The starting design is a 93-residue minibinder that lays its second and third helices against a bacterial acyl carrier protein.

Target sequence: MSAVDAPASRLTPPVSERVRKIIASVIEVEIERVTDDAYLGVDLGADVLDQVELEVEIEDEFDVRFADDEFEIKRQTRVCDVIAQVQRKLAEGR

Starting binder: DEDDEELIRIFRRLIEIIEEAFQELVELKENGEDNREEIMAILRQLREEVRDFMKEVEELVEDDEERERLVDERTRVILKRLKYVLRAIKRRN

Every structure and outcome here comes from computer prediction, and none has been confirmed by experiment.

The site is a largely acidic target helix with a hydrophobic strip formed by V48, L49, V52 and V56. The binder's second helix covers one end, with L46 and R47 against target L49 and V50 against target D47. Its third helix sets L79 and L86 on the strip, while K80, K83, R87 and K90 form salt bridges with the surrounding acids. Off to one side, binder D64 and E68 meet target R75. Each round is compared with the baseline, the best design up to that point.

## Round 1: N31L and E68Q

Are N31L and E68Q together favourable for binding? They are predicted to be strongly unfavourable. Binder position 31, on the first helix, has no stable target contact either way, while Q68 loses the glutamate's packing against target R75. The binder shifts: its R47 gives up target D50, and its R13 pairs with target D47 and D50. Neither substitution can be blamed alone.

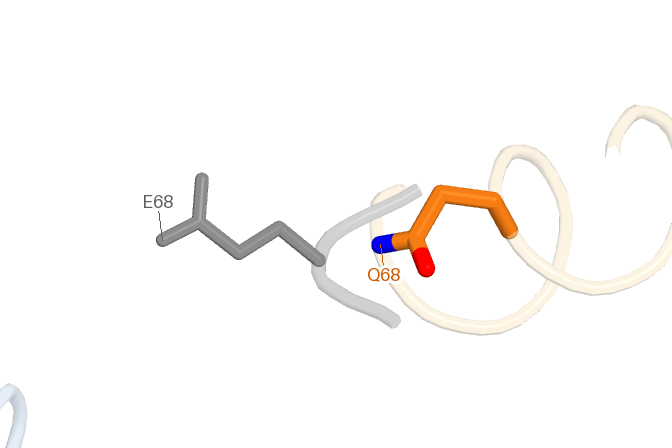
E68Q, with the old binder laid onto the new pose, the old side chain gray and the new one orange; target residues, blue in close-ups, are too distant to appear. In every panel, a dashed line is a polar contact in that particular model; the text counts only contacts that most of the models share.

## Round 2: R51M

How does R51M change engagement with the target? It weakens predicted engagement. On the second helix, R51 only grazes target I27 and D47, whereas methionine rests against D47. Elsewhere, binder L46 leaves target L49, binder R47 loses its hydrogen bond to the backbone of target V26, and binder E68 leaves target R75. These losses may outweigh the gains, which include broader packing by binder L86.

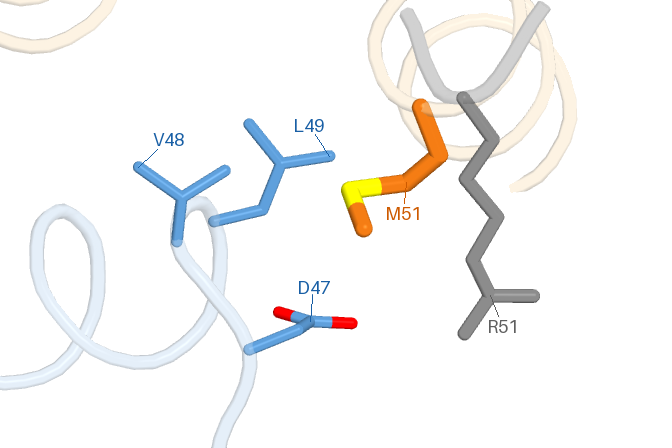
R51M beside target D47, V48 and L49, with the old binder laid onto the new pose.

## Round 3: L46Y and V50K

Does the variant with L46Y and V50K gain or lose affinity? It is predicted to lose a great deal. In the baseline, these second-helix residues touch target L49 and D47 respectively. The variant cannot be placed reliably, so its contacts are unknown. Two larger, more polar side chains may be too much for this close-fitting spot.

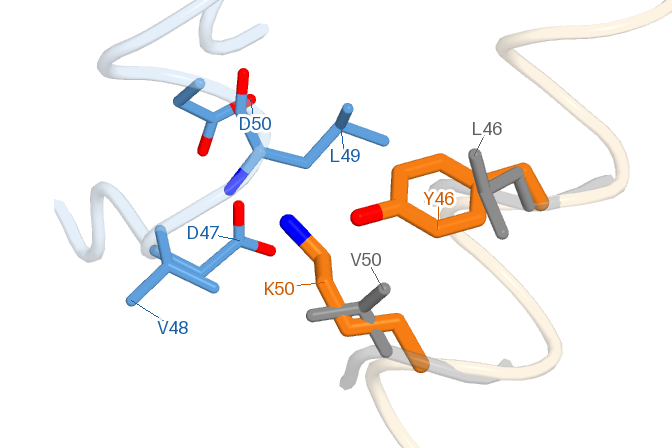
L46Y and V50K laid onto the earlier pose, near target D47, V48, L49 and D50.

## Round 4: E68G

Could E68G give the binder a tighter hold? No, the modelled hold is looser. Glycine removes the side chain that lies against target R75, and binder Y84 loses its hydrogen bond to target D68. Glycine also favours helices less than glutamate does, which could add a cost near the start of the third helix.

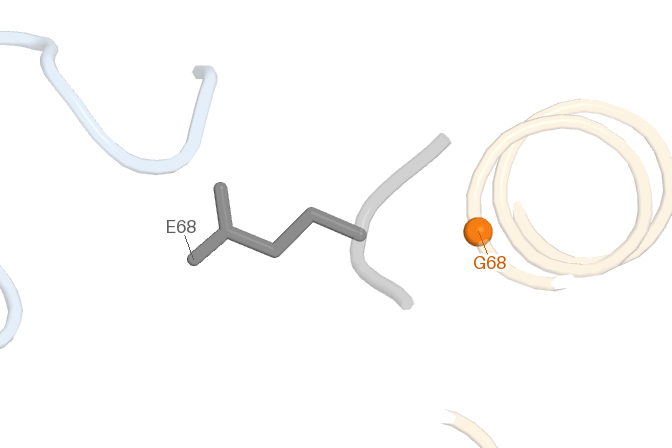
E68G, with the old binder laid onto the new pose and no target residue close enough to draw.

## Round 5: R87F

If R87F is the only change, does binding stay the same? No, it is expected to decrease. From the third helix, R87 forms salt bridges with target E55 and E59 and a hydrogen bond to the backbone of target F66. Phenylalanine sits against target V56, E59 and R65 but can make none of those polar bonds. They seem worth more than the new packing, even though arginine brings a like charge close to target R65.

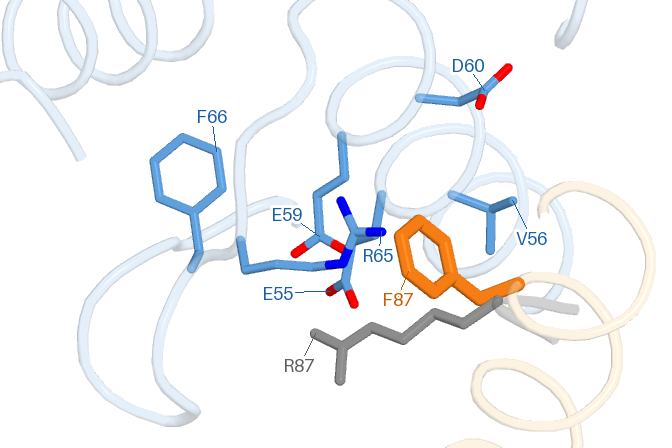
R87F among target E55, V56, E59, D60, R65 and F66.

## Round 6: E68A

Is E68A favourable or unfavourable? The prediction is unfavourable. Alanine suits a helix, so flexibility alone is an unlikely explanation for the glycine result. Glutamine, glycine and alanine at binder position 68 all lose contact with target R75, suggesting that glutamate beside this positive residue helps steady the starting pose.

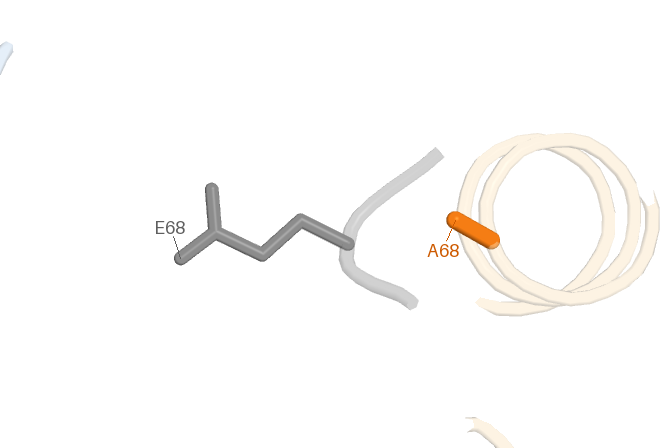
E68A, with the old binder laid onto the new pose and no target residue within drawing range.

## Round 7: L43W

What does L43W do to engagement? It leaves computed engagement about the same. On the second helix, L43 brushes target L49 and E53, and tryptophan makes fuller contact with L49. There appears to be room for a large ring but little reward, and the starting design remains the baseline.

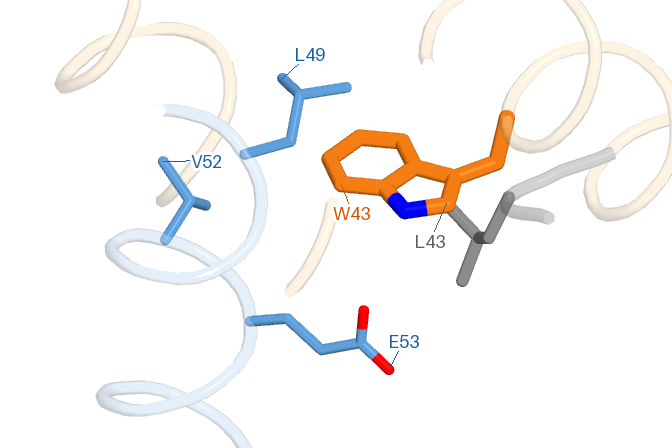
L43W near target L49, V52 and E53.

## Round 8: L79Q and L82Y

Do L79Q and L82Y together raise or lower affinity? They raise predicted affinity, and both enter the baseline. On the third helix, L82 scarcely reaches target L49, but tyrosine spreads across target L49, V52 and E53 and hydrogen-bonds to E53. A ring tipped with a hydroxyl plausibly suits this border between hydrophobic and acidic surface.

Binder Q79 keeps leucine's contact with target V52 but drops V48. Binder R51 gains a salt bridge to target D47, and binder M54 settles against target D47 and V48. Binder E68 leaves target R75, so that contact appears dispensable here. This round cannot divide the credit between the two substitutions.

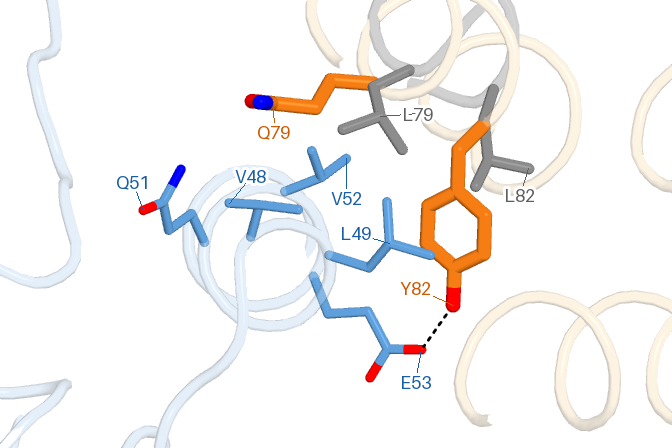
L79Q and L82Y with target V48, L49, Q51, V52 and E53.

## Round 9: V50L

Could V50L tighten the binder's grip? No, the predicted grip is much looser. Binder V50 now rests on target L49, and leucine extends to D47 and V48 as well. Meanwhile binder M54, one turn along the second helix, loses target D47, V48 and R75. The larger side chain may make its own contacts at its neighbour's expense.

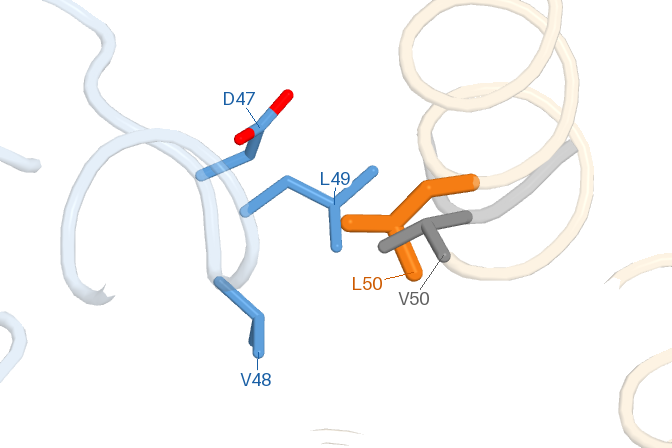
V50L against target D47, V48 and L49.

## Round 10: L86K

With L86K as the only difference, is binding unchanged? No, computed binding falls. Lysine retains this third-helix position's contacts with target E53 and V56 and adds a salt bridge to E53. However, binder L46 and M54 lose packing at the other end of the site. A charge is costly to shield from water, so leucine may be the better partner for target V56.

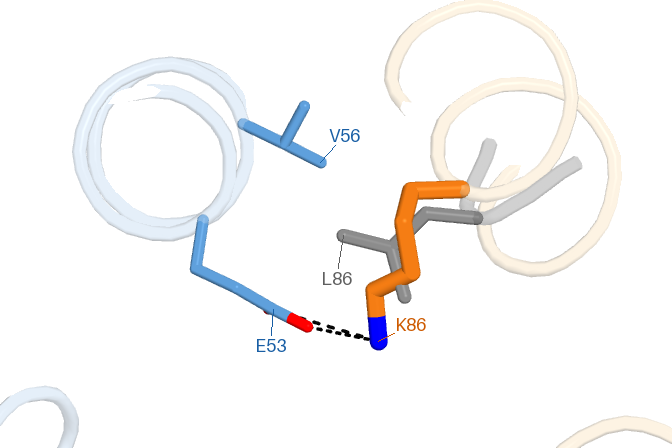
L86K beside target E53 and V56.

## Round 11: R51M

Is R51M favourable on the present baseline? Yes, it is predicted to be favourable, and it is carried forward. Binder position 51 trades its salt bridge with target D47 for packing against both D47 and L49. Binder Q79 gains a hydrogen bond to the backbone of target V48, and binder K80 pairs with target D69, although binder L46 and M54 lose contacts.

The same substitution was a setback in round 2, where methionine did not settle on target L49. With Q79 and Y82 in the binder, it seems better placed to use that hydrophobic surface.

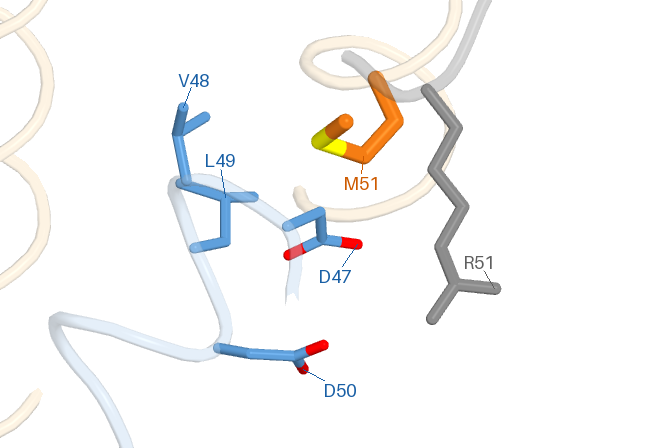
R51M with target D47, V48, L49 and D50.

## Round 12: Q79G and K90N

How do Q79G and K90N affect engagement? They sharply weaken modelled engagement. Binder Q79 hydrogen-bonds to target Q51 and the V48 backbone and leans on V52, while glycine only skims V52. Binder K90 touches target V56 and forms a salt bridge with E57, while asparagine instead hydrogen-bonds to target D60. The third helix loses anchors at separate places, and either loss could matter.

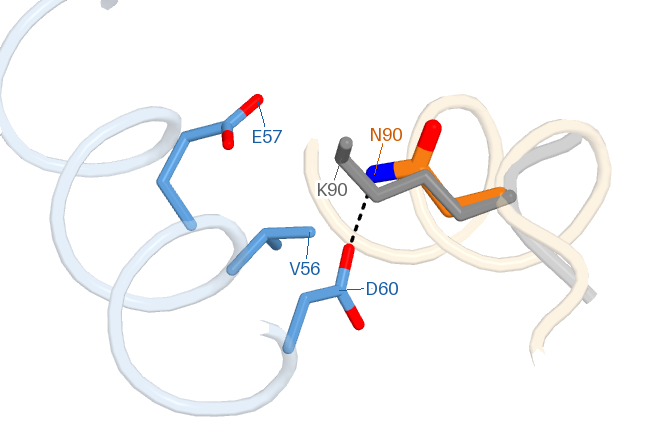
K90N near target V56, E57 and D60.

## Round 13: T75I and A88E

Is affinity gained or lost with T75I and A88E? Predicted affinity is lost. Both positions are on the binder's third helix: 75 touches target V48 before and after, and 88 has no lasting target contact in either form. The contacts do not explain the drop, though extra negative charge near an acidic target might contribute.

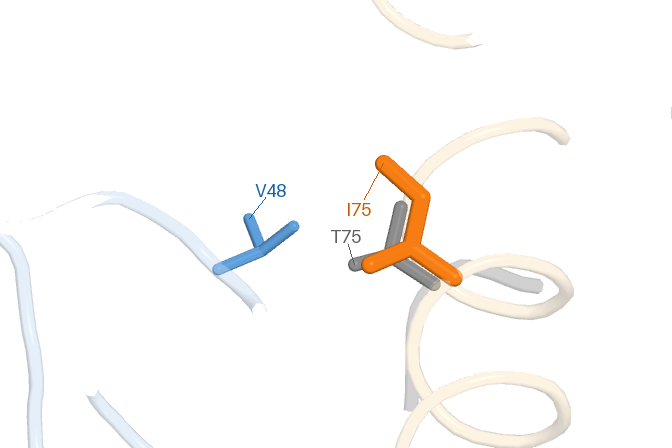
T75I beside target V48.

## Round 14: Q79N

Might Q79N give a firmer hold? No, the computed hold is far looser. Asparagine has glutamine's amide on a side chain one carbon shorter. It still touches target V52 but loses the hydrogen bonds to Q51 and the V48 backbone. Binder T75 also leaves target V48, and binder K80 leaves target D69. Reach appears essential here, which also fits the result with glycine.

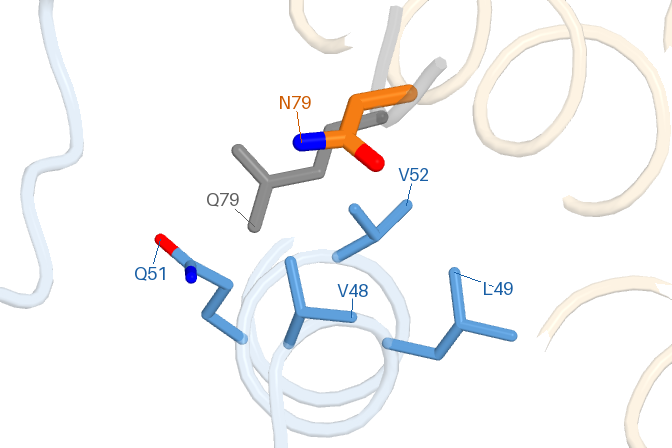
Q79N with target V48, L49, Q51 and V52.

## Round 15: R87A

Does binding stay level if R87A is the sole substitution? No, it is predicted to decrease. Alanine makes no stable target contact, giving up arginine's bonds to target E55, E59 and F66. Since both a large and a small nonpolar residue fall short, arginine's charge and hydrogen bonding are the likely assets.

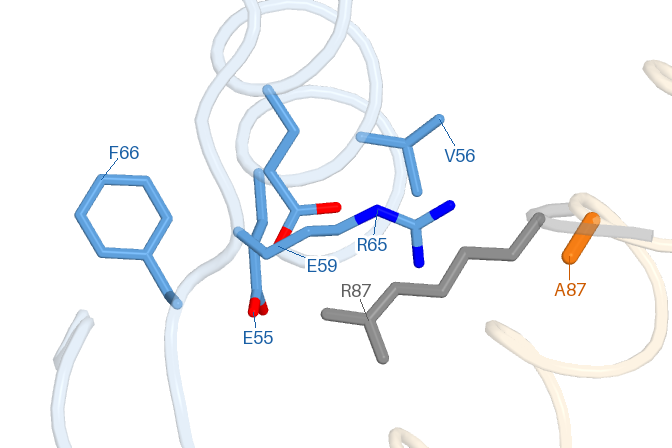
R87A near target E55, V56, E59, R65 and F66.

## Round 16: R12N and K83L

Are R12N and K83L favourable or unfavourable together? Neither: they look neutral in the prediction and are not kept. Binder position 12, on the first helix, stays clear of the target. On the third helix, L83 loses lysine's salt bridge to target E55 but preserves its packing against V52 and E55. That packing may be most of what this position supplies.

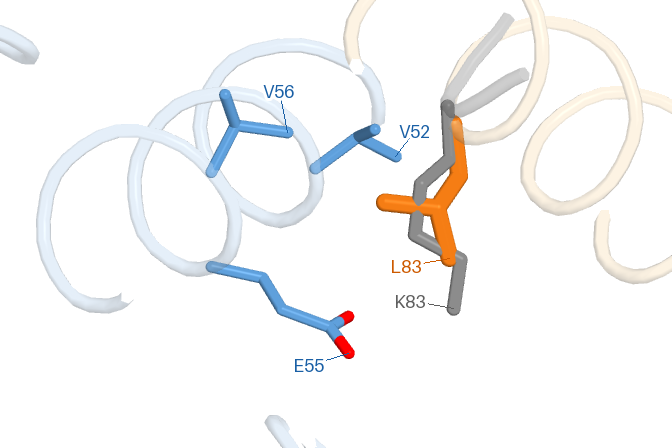
K83L against target V52, E55 and V56.

## Round 17: R13L and D63K

What happens to engagement with R13L and D63K? It is predicted to weaken. Binder position 13 is on the first helix and 63 is in a loop, and neither holds a target contact before or after. The salt bridge from binder K80 to target D69 disappears, but the contacts offer no direct cause.

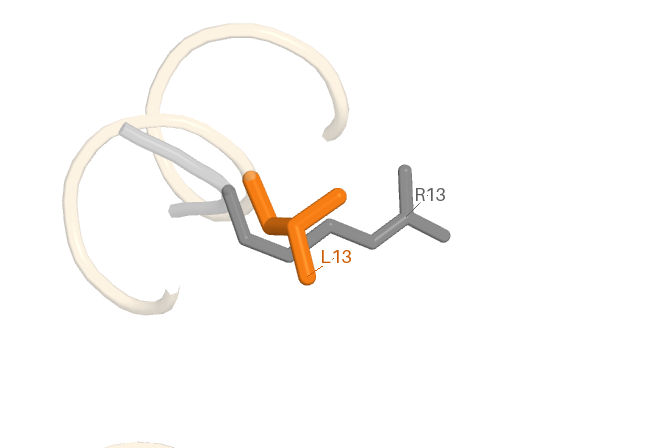
R13L, with no target residue near enough to show.

## Round 18: R44A

Does the R44A variant gain or lose affinity? Neither, as computed affinity is about the same, and the baseline stands. Neither arginine nor alanine at this second-helix position makes a persistent target contact, which fits the neutral outcome.

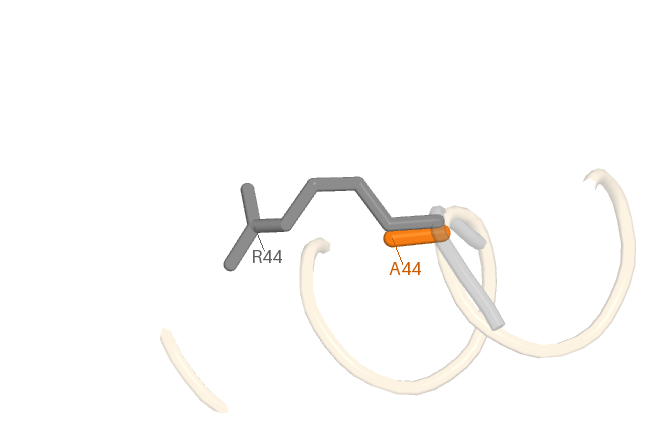
R44A, with no target residue close enough to appear.

## What the predictions favor

The best design is the one from round 11, carrying R51M, L79Q and L82Y. It is predicted to bind far better than the start, with a confidently modelled interface.

Final binder: DEDDEELIRIFRRLIEIIEEAFQELVELKENGEDNREEIMAILRQLREEVMDFMKEVEELVEDDEERERLVDERTRVIQKRYKYVLRAIKRRN

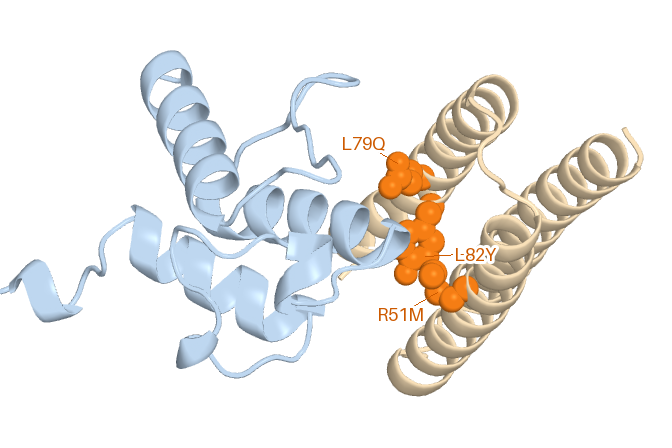
The whole final complex, with the target pale blue, the binder pale orange and the side chains from R51M, L79Q and L82Y as orange spheres.

The predictions favor a binder that covers the target's hydrophobic strip and bonds to its polar edges. At the centre, binder position 79 needs glutamine's reach to target Q51 and the V48 backbone. Binder Y82, introduced only alongside Q79, spans target L49, V52 and E53. With that pair present, methionine is preferred at binder 51, next to a compact valine at 50, and both rest on target L49. Leucine is preferred to lysine at binder 86, over target V56.

Around this core, the modelled interface matches acids with positive side chains. The clearest case is binder R87, against target E55 and E59. Binder R47, K80 and K90 also form salt bridges, though none is tested alone, and the charge at binder 83 looks optional.

The predictions argue against shortening binder Q79, enlarging V50, putting lysine at 86 or making R87 nonpolar. They also caution against judging a side chain by its own contacts alone: on this target, an added contact can come with losses nearby, and a substitution's effect can reverse once other interface residues change.